# Walking a three-helix minibinder across a SnoaL-like domain

## The starting design and how it sits

The target is a SnoaL-like domain-containing protein from Micromonosporaceae. The binder is a minibinder of 75 residues that contains three helices.

Target sequence: MTVVSPHPNAELLRLLYTDFSQIHRYAAPDVRLHPADRTPGTVPLVGVAAFLSREKALVDATRGTLFMDVESVYANDFYGTVIGTLRATVDGEIAMPFCGLWRFADGRIVEHWQNAYDAPALVRALNGEW

Starting design: SSDDLQRYEQMKKEFKLYGNSLLNLDVFEEIADDMIERIENSEDPDEEDVKTLKKFKELREKVKAKKEEIKREQQ

Predicted complex (target, then binder):
Amino acid sequence: MTVVSPHPNAELLRLLYTDFSQIHRYAAPDVRLHPADRTPGTVPLVGVAAFLSREKALVDATRGTLFMDVESVYANDFYGTVIGTLRATVDGEIAMPFCGLWRFADGRIVEHWQNAYDAPALVRALNGEW
Amino acid sequence: SSDDLQRYEQMKKEFKLYGNSLLNLDVFEEIADDMIERIENSEDPDEEDVKTLKKFKELREKVKAKKEEIKREQQ
Repeated sequence: MTVVSPHPNAELLRLLYTDFSQIHRYAAPDVRLHPADRTPGTVPLVGVAAFLSREKALVDATRGTLFMDVESVYANDFYGTVIGTLRATVDGEIAMPFCGLWRFADGRIVEHWQNAYDAPALVRALNGEW
Repeated sequence: SSDDLQRYEQMKKEFKLYGNSLLNLDVFEEIADDMIERIENSEDPDEEDVKTLKKFKELREKVKAKKEEIKREQQ
């Protein structure tokens, strides 16, 4: 049996989900973010500041209890995926599957799509509605 | 390559979990199209590449079928 080493992009994604501040080292300056609450016609956010702002907003909305419980990470040269359970404790428990889709060009992150299993519940949490 | 096949296997899981909205299905179709194009344009594809190409094509068809199903339900 041949043991396959993790793809470098998968290792990068595992690092990001332990310390998202590292995004500034690995993203292209014009990196595009597609938020979980997007609808048809939603314009992606651009830049590292957008990534950090979105994470901060969710952390604040969950009163610092947000935890991205990673189950698996896979990548090739062009795309990577992080799957796990998004967890938080606010006025009730939030626990739902999440999927982070990531696109790479020349070893840098150029695009990211946030997906949550129950996006309406996530939007309500972001808006403080419980 | 083995990375591409692993990406397919992961994408199959993604489809099962998140293939419930047209927005997510549009992203899956875009990624499948891109991977198909990249594999079709590769030099010297091996047996694993051919197998992986077939799998991405099959997944793309499932994504398209699911999109049509959802569109009918929304009418």

The starting design has no dependable placement on the target: the modelled complex does not settle on one arrangement that can be trusted, so no contact can be assigned to any of its side chains. It is the first current lead, and each design below is compared with whichever lead stands at that point. The structures here are computed models, and every statement about binding is likewise a calculated forecast, not a laboratory result.

## M35S and R38A

This design carries two substitutions in the binder's helix 2, M35S and R38A, and it is predicted to bind worse than the current lead. The starting design stays in place. Met35 is long and nonpolar, while serine is small and polar; Arg38 is long and positively charged, while alanine is small and neutral. Both changes remove reach, but neither model places these residues reliably, so the contacts cannot explain the result. Nor can the drop be assigned to one substitution, since the two arrive together.

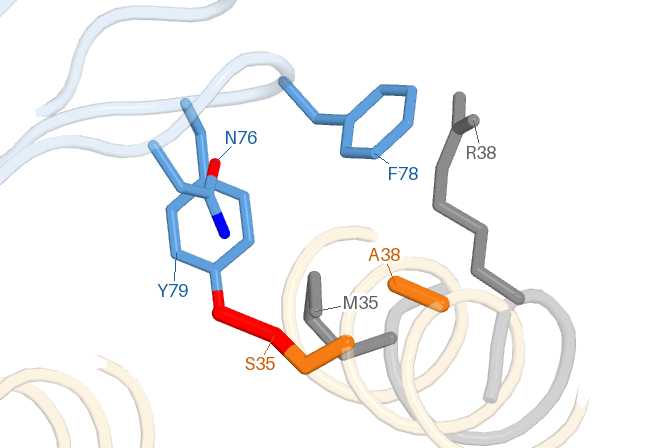
Close-up of M35S and R38A near target residues Asn76, Phe78 and Tyr79, with the old side chains in gray, the new ones in orange and the target's residues in blue. The close-ups each come from a single predicted structure, whose polar contacts are dashed; the text goes by what most predictions agree on, which may be fewer bonds.

## V27P

Here valine 27, in the middle of the binder's helix 2, becomes proline. Predicted binding is weaker, and the current lead is unchanged. Valine is a compact nonpolar residue. Proline is also nonpolar, but its ring closes back onto the backbone and tends to disturb a helix, which may be the cost here. With no reliable placement before or after, that remains an inference about the binder itself, not about the target.

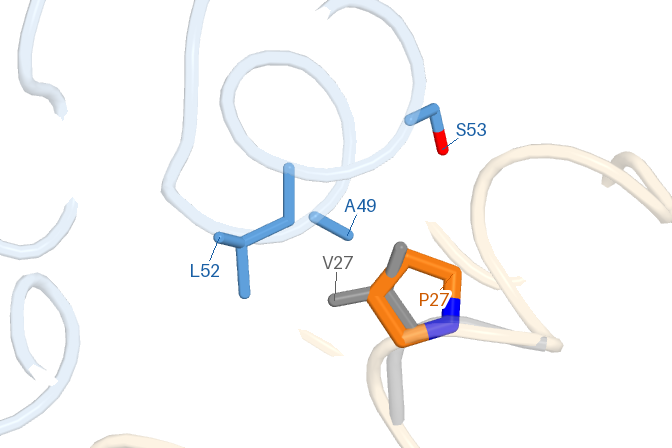
Close-up of V27P, with the old binder laid onto the new pose, near target residues Ala49, Leu52 and Ser53.

## L23M

Leucine 23, near the start of the binder's helix 2, is replaced by methionine. Predicted affinity falls, so the starting design remains the current lead. This is a mild exchange on paper: both side chains are nonpolar and similar in size, though leucine is branched and methionine is longer and more flexible. Neither version is placed dependably, and the contacts leave the loss unexplained.

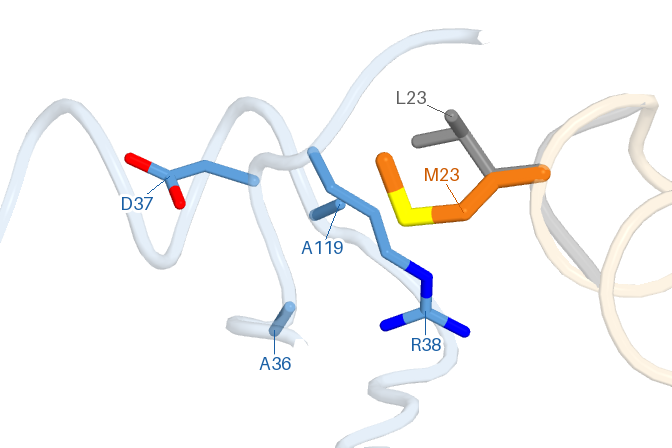
Close-up of L23M, with the old binder laid onto the new pose, near target residues Ala36, Asp37, Arg38 and Ala119.

## R38K

The substitution at binder position 38 is now arginine to lysine, on its own. The design is predicted to bind worse, and it is not carried forward. Lysine keeps the positive charge of arginine but loses the broad, flat end group. Charge alone therefore does not seem to be enough at this position, although no trustworthy contact shows what the arginine does.

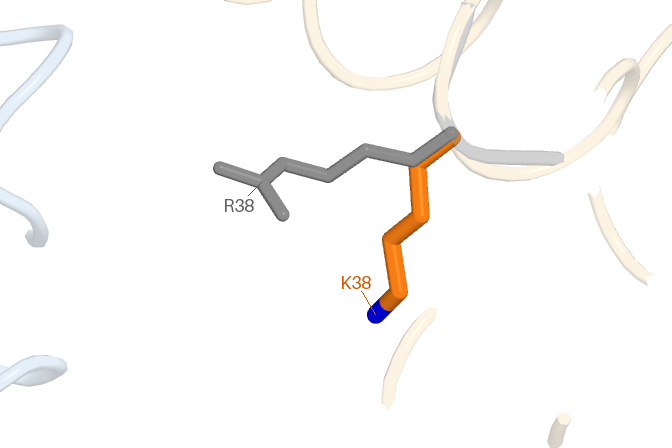
Close-up of R38K, with the old binder laid onto the new pose and no target residue close enough to be drawn.

## K13M and I31E

Two substitutions come together: K13M in helix 1 and I31E in helix 2 of the binder. Predicted binding is weaker than for the current lead, which stays. The pair swaps characters: position 13 loses a positive charge and becomes nonpolar, while position 31 loses a nonpolar side chain and gains a negative charge. Neither residue has a dependable contact in either model, so the result cannot be divided between them.

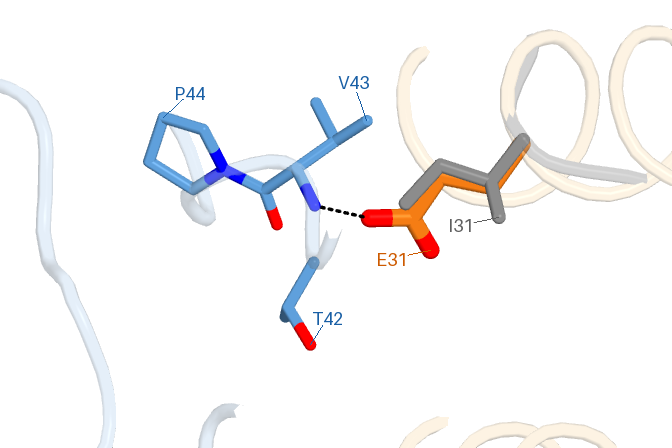
Close-up of I31E, with the old binder laid onto the new pose, near target residues Thr42, Val43 and Pro44.

## V27W

Position 27 of the binder changes again, this time from valine to tryptophan. The computed affinity falls, and valine is kept. Tryptophan is the largest of the standard side chains, a wide aromatic in place of a small branched one. Excess bulk is a possible reason, but the models do not place residue 27 well enough to show a clash.

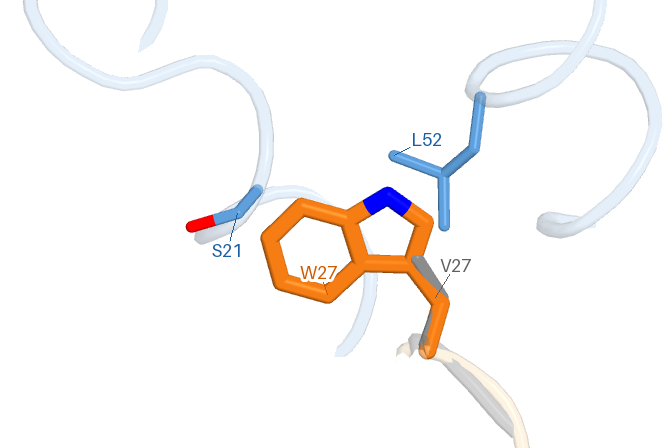
Close-up of V27W, with the old binder laid onto the new pose, near target residues Ser21 and Leu52.

## D34N

Aspartate 34, in the binder's helix 2, becomes asparagine. The design is predicted to bind worse, and the current lead does not change. The two side chains have nearly the same shape, so this substitution mainly removes a negative charge. That charge may matter, whether to the target or to the binder's own fold; without a reliable placement, the contacts cannot say which.

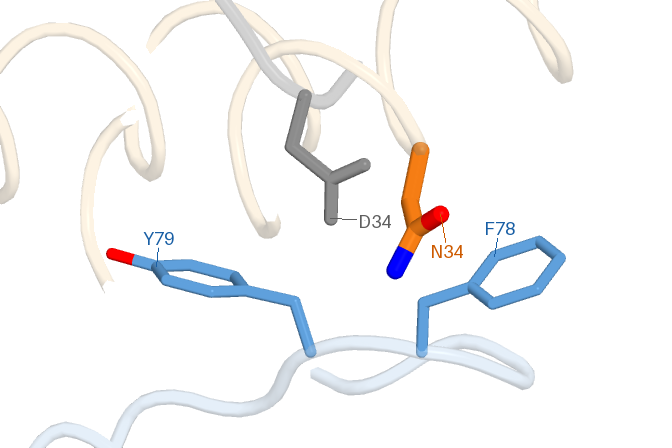
Close-up of D34N near target residues Phe78 and Tyr79.

## D3N and E14D

Both substitutions fall in the binder's helix 1: D3N near its beginning and E14D further along. Together they leave predicted binding weaker, and the starting design is retained. D3N removes a negative charge with little change in shape. E14D keeps the charge but shortens the side chain. Neither effect can be separated from the other, and no dependable contact is available to account for the loss.

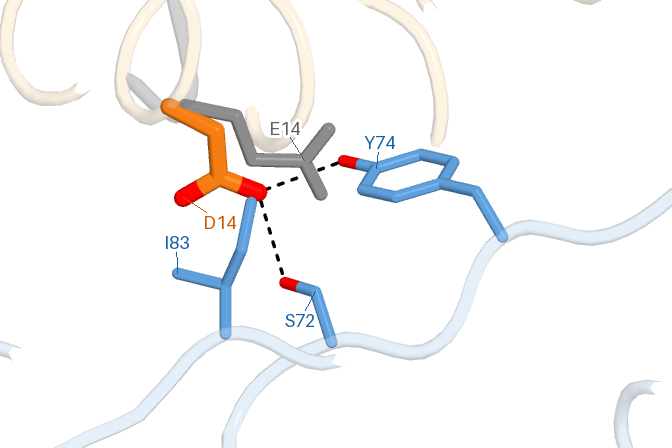
Close-up of E14D, with the old binder laid onto the new pose, near target residues Ser72, Tyr74 and Ile83.

## D3H and V63I

This design combines D3H in helix 1 with V63I in helix 3 of the binder. It is predicted to bind far better than the starting design and becomes the current lead.

The complex now has a usable arrangement. The binder's His3 rests against His7 and Asn76 of the target, whereas Asp3 had no reliable placement. Ile63, slightly larger than valine, has no steady contact with the target. Histidine's aromatic ring may suit the neighboring target histidine better than a small acid does, but the gain belongs to the pair, and a contribution from Ile63 within the binder cannot be excluded.

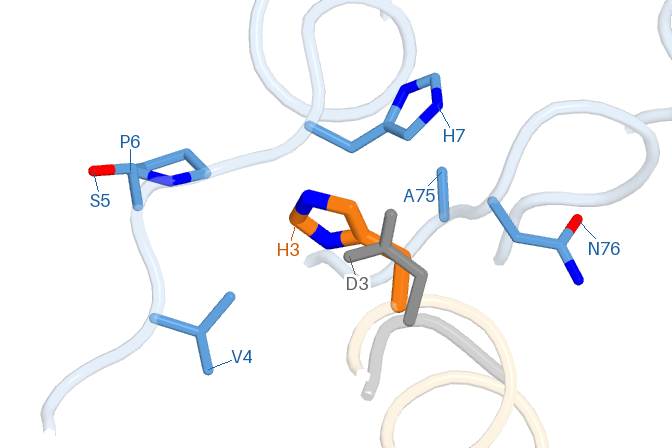
Close-up of D3H near target residues Val4, Ser5, Pro6, His7, Ala75 and Asn76.

## V27P on the new lead

Valine 27 is replaced by proline once more, now in the background that carries His3 and Ile63. Predicted binding is far weaker, and the current lead stands. In that lead, Val27 sits against the target's Trp113, nonpolar against aromatic. With proline, the trusted arrangement is lost altogether. As in the earlier background, a disturbed helix is a likely cause, here with a visible contact to lose.

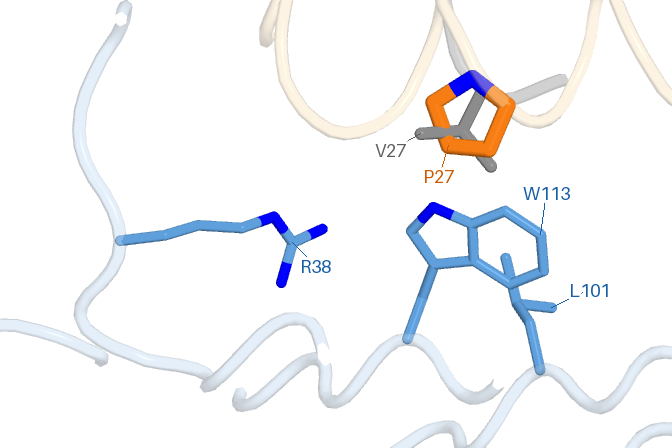
Close-up of V27P near target residues Arg38, Leu101 and Trp113.

## D4T and L23F

The substitutions are D4T in helix 1 and L23F in helix 2 of the binder. Predicted affinity falls sharply, and neither is carried forward. In the current lead, Asp4 hydrogen-bonds to the target's Asn76, and Leu23 lies against the target's Arg38 and Thr39. Threonine is uncharged and phenylalanine is a larger aromatic, so either could upset its site. The new model has no dependable placement, and the two effects cannot be told apart.

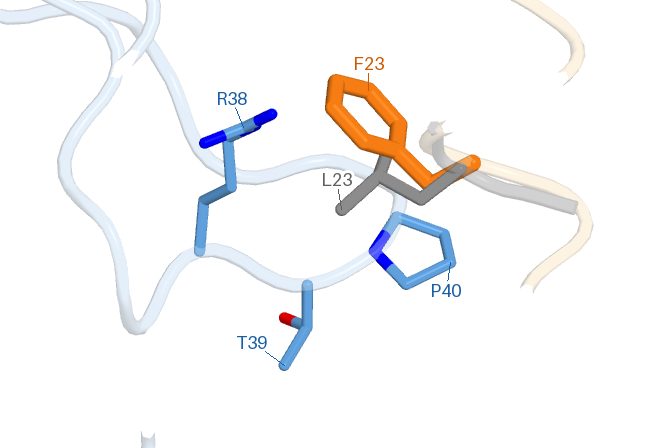
Close-up of L23F, with the variant laid onto the earlier design's pose, near target residues Arg38, Thr39 and Pro40.

## H3D and M35L

H3D returns binder position 3 to aspartate, and M35L exchanges one nonpolar side chain in helix 2 for another. The design is predicted to bind far worse, so His3 and Met35 remain in the current lead.

Asp3 still touches the same target residues as His3 did, His7 and Asn76. Leu35 keeps Phe78 and Tyr79 but loses the contact that Met35 made with Asn76. Elsewhere, the binder's Gln10 leaves the target's Ile83, Tyr18 leaves Asn115, and Leu23 leaves Thr39. These losses look modest beside so large a predicted drop, and they explain it only in part. The substitutions also share the blame.

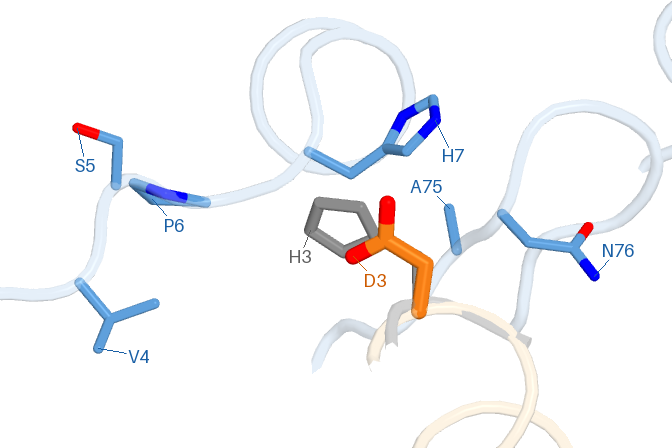
Close-up of H3D near target residues Val4, Ser5, Pro6, His7, Ala75 and Asn76.

## S2M

Serine 2, at the start of the binder's helix 1, becomes methionine. Predicted binding is much weaker, and serine is kept. In the current lead, Ser2 is in contact with Val4 of the target. A nonpolar methionine might seem a good partner for valine, yet the model loses its reliable arrangement. The much longer side chain may be too big for this spot.

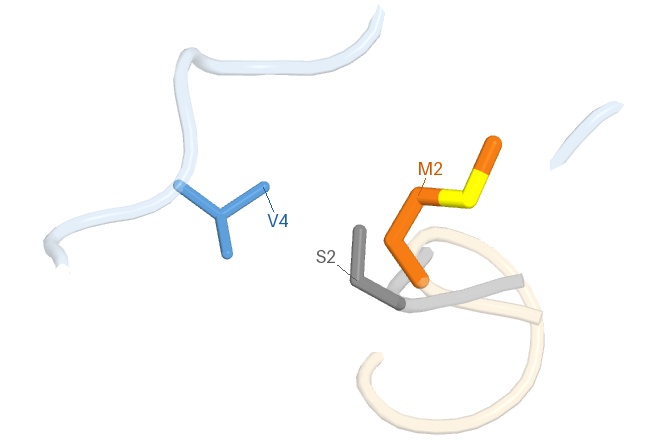
Close-up of S2M, with the variant laid onto the earlier design's pose, near target residue Val4.

## Y18A

Tyrosine 18, near the end of the binder's helix 1, is cut back to alanine. The design is predicted to bind worse, and the current lead keeps its tyrosine.

Tyr18 hydrogen-bonds to the target's backbone at Pro97 and Phe98 and lies against Phe98, Cys99 and Asn115. Ala18 reaches only Cys99 and Asn115. The binder also resettles: Arg7 now meets Tyr74, Gln10 meets Ser72, and Lys13 forms a salt bridge with Glu71, while His3 loses His7 and Asn76 and Asp4 loses its hydrogen bond to Asn76. Alanine is probably too small to replace what tyrosine provides.

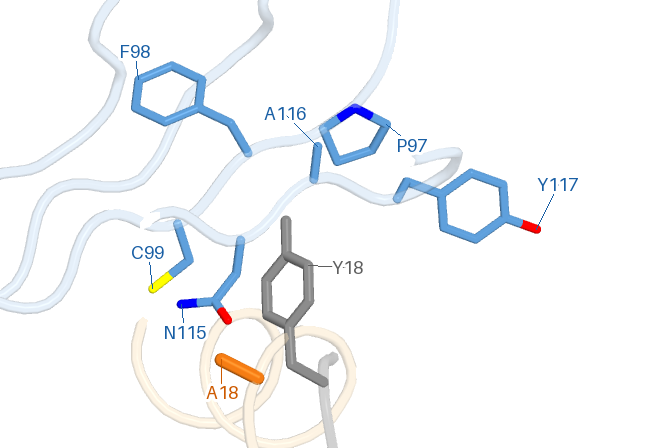
Close-up of Y18A near target residues Pro97, Phe98, Cys99, Asn115, Ala116 and Tyr117.

## L23Y

Leucine 23 of the binder becomes tyrosine, with no other change. Predicted affinity drops by a large margin, and leucine stays. In the current lead, Leu23 lies against the target's Arg38 and Thr39; with tyrosine, no trustworthy arrangement remains. A bulky aromatic with a polar hydroxyl may simply be too large here.

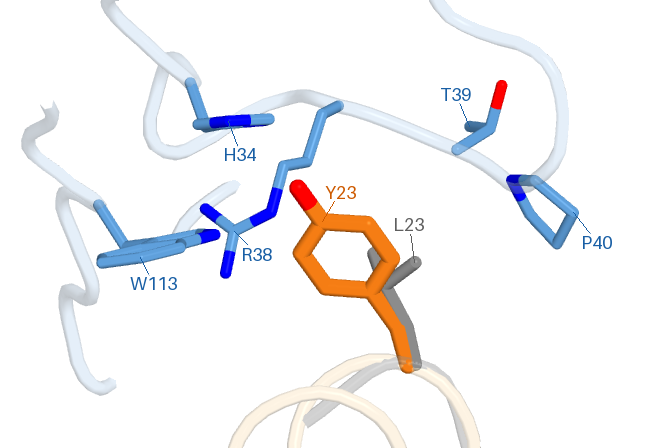
Close-up of L23Y, with the variant laid onto the earlier design's pose, near target residues His34, Arg38, Thr39, Pro40 and Trp113.

## E14I

Glutamate 14, in the binder's helix 1, is replaced by isoleucine. The design is predicted to bind far worse, and the current lead is unchanged. Glu14 hydrogen-bonds to the target's Thr81 and also lies along Thr81, Cys99 and Leu101. Isoleucine could suit the nonpolar neighbors, but its side chain cannot hydrogen-bond to Thr81. That missing polar link is a plausible reason why the dependable placement disappears.

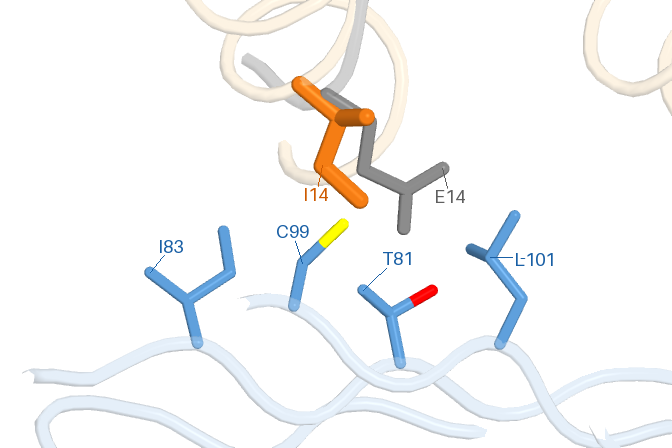
Close-up of E14I near target residues Thr81, Ile83, Cys99 and Leu101.

## Y18L

Position 18 of the binder changes from tyrosine to leucine. Predicted binding is stronger, and this design becomes the current lead.

Tyrosine's hydrogen bonds to the backbone of Pro97 and Phe98 are gone, as is its contact with Asn115. In return, Leu18 lies against Pro97, Phe98, Cys99, Ala116 and Tyr117 of the target. Nearby, Asn20 gains a hydrogen bond to the backbone of Tyr117, Gln10 now hydrogen-bonds to Thr81 instead of merely touching it, and Glu14 exchanges Leu101 for Ile83. Leu23 loses Thr39. A likely reading is that a mid-sized nonpolar side chain suits this largely nonpolar patch, where alanine is too small to fill it.

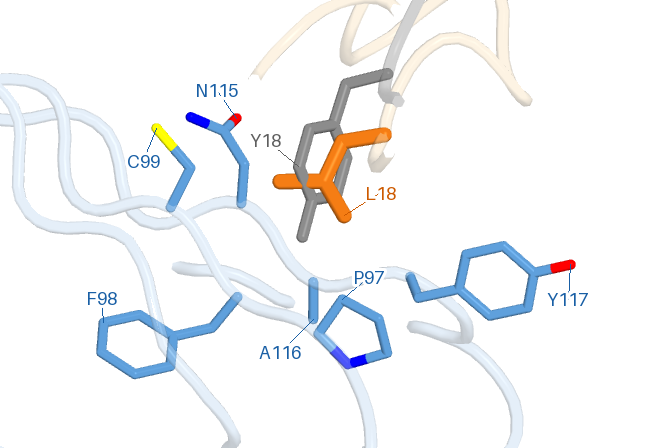
Close-up of Y18L near target residues Pro97, Phe98, Cys99, Asn115, Ala116 and Tyr117.

## R7L

Arginine 7, in the binder's helix 1, becomes leucine. The design is predicted to bind far better than the current lead and takes its place.

Arg7 lies against Asn76, Tyr79 and Thr81 of the target, without a salt bridge to any acidic residue. Leu7 keeps only Tyr79. Other residues gain: Gln10 hydrogen-bonds to the backbone of Ser72, while Asn24 touches Asn115 and hydrogen-bonds to the backbone of Ala116. A nonpolar side chain may suit the face of Tyr79 better than a charge with no partner, even though it touches less of the target.

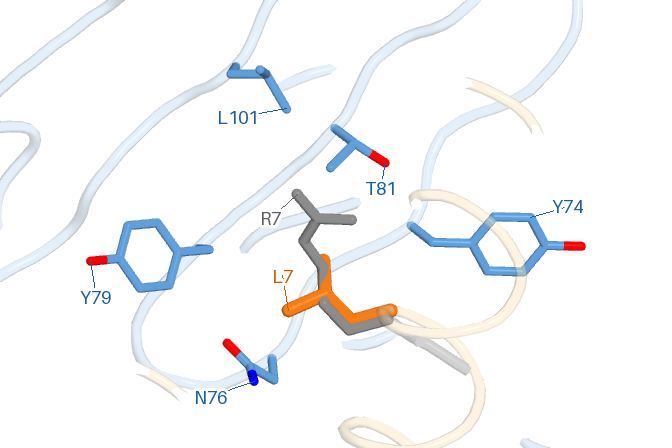
Close-up of R7L near target residues Tyr74, Asn76, Tyr79, Thr81 and Leu101.

## N20D

Asparagine 20, in the loop between the binder's first two helices, becomes aspartate. Predicted affinity is about the same, so the current lead is kept. Asn20 touches Tyr117 of the target and hydrogen-bonds to its backbone; Asp20 has no steady contact there. Leu7 gains a contact with Thr81, which may offset some of the loss. The Asn20 contacts appear to count for little in the prediction.

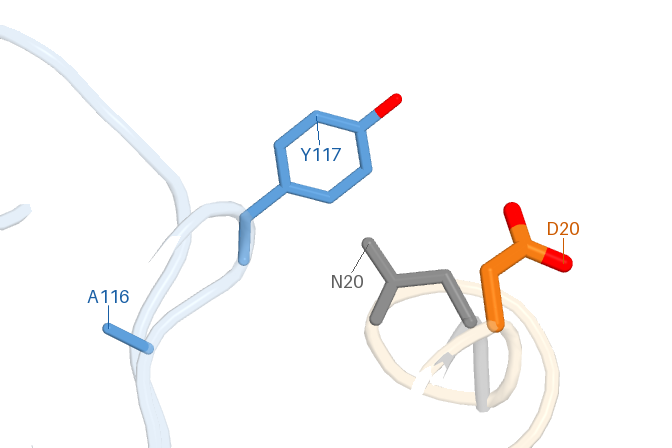
Close-up of N20D near target residues Ala116 and Tyr117.

## The best design

The best design overall is the one that emerges from R7L. It differs from the starting design by D3H, R7L, Y18L and V63I, and it is predicted to bind far better, with a confident modelled interface.

Final design: SSHDLQLYEQMKKEFKLLGNSLLNLDVFEEIADDMIERIENSEDPDEEDVKTLKKFKELREKIKAKKEEIKREQQ

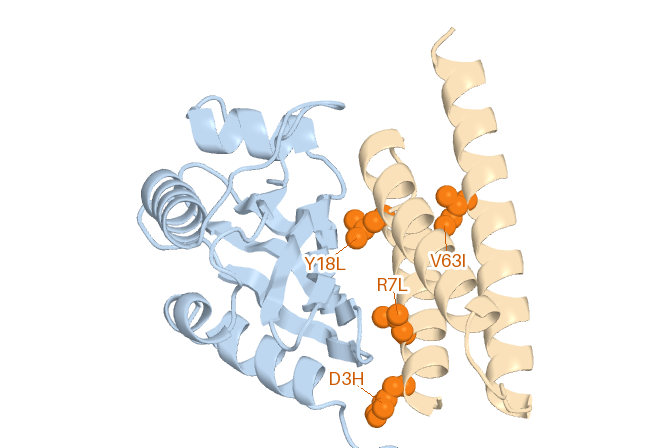
The whole final complex, with the target in pale blue, the binder in pale orange and the side chains that differ from the start shown as orange spheres.

## What this target wants from a binder

The predicted interface is carried by helices 1 and 2 of the binder. They lie across target strands that include Glu71 to Ala75, Tyr79 to Ile83, Pro97 to Leu101 and Glu111 to Ala116, with nearby loops contributing at the edges.

Along helix 1, the predictions favor nonpolar side chains at two positions. Leucine is preferred to arginine at position 7, against Tyr79, and to both tyrosine and alanine at position 18, against Pro97, Phe98, Cys99 and Tyr117. Between them, polar side chains have work to do. Glu14 hydrogen-bonds to Thr81, and isoleucine there is predicted to be far worse. Gln10 hydrogen-bonds to Ser72 and Thr81, and Lys13 forms a salt bridge with Glu71; Gln10 is never varied, and Lys13 changes only alongside Ile31.

At the start of helix 1, a small serine at position 2 is favored over methionine beside Val4. Histidine at position 3 looks useful near His7 and Asn76, but each substitution there comes with another, so its own share is unknown. The same doubt covers Ile63, which makes no steady contact.

Helix 2 needs well-fitted nonpolar residues. Val27, against Leu101 and Trp113, is favored over both proline and tryptophan. Leu23, beside the target's Arg38 and Pro40, is favored over methionine and tyrosine; phenylalanine also does poorly, though only together with D4T. Met35 meets Tyr79, but its replacements are never tested alone. Asp34 hydrogen-bonds to Tyr79 and is favored over asparagine, and the binder's Arg38, against Phe78, is favored over lysine.

What to avoid, then, is proline within helix 2, oversized side chains at positions 2, 23 and 27, and the loss of the polar group at position 14. Position 20 tolerates either asparagine or aspartate. One untested concern remains: the binder's Glu30 lies close to the target's Glu111, and two like charges side by side are generally unfavorable.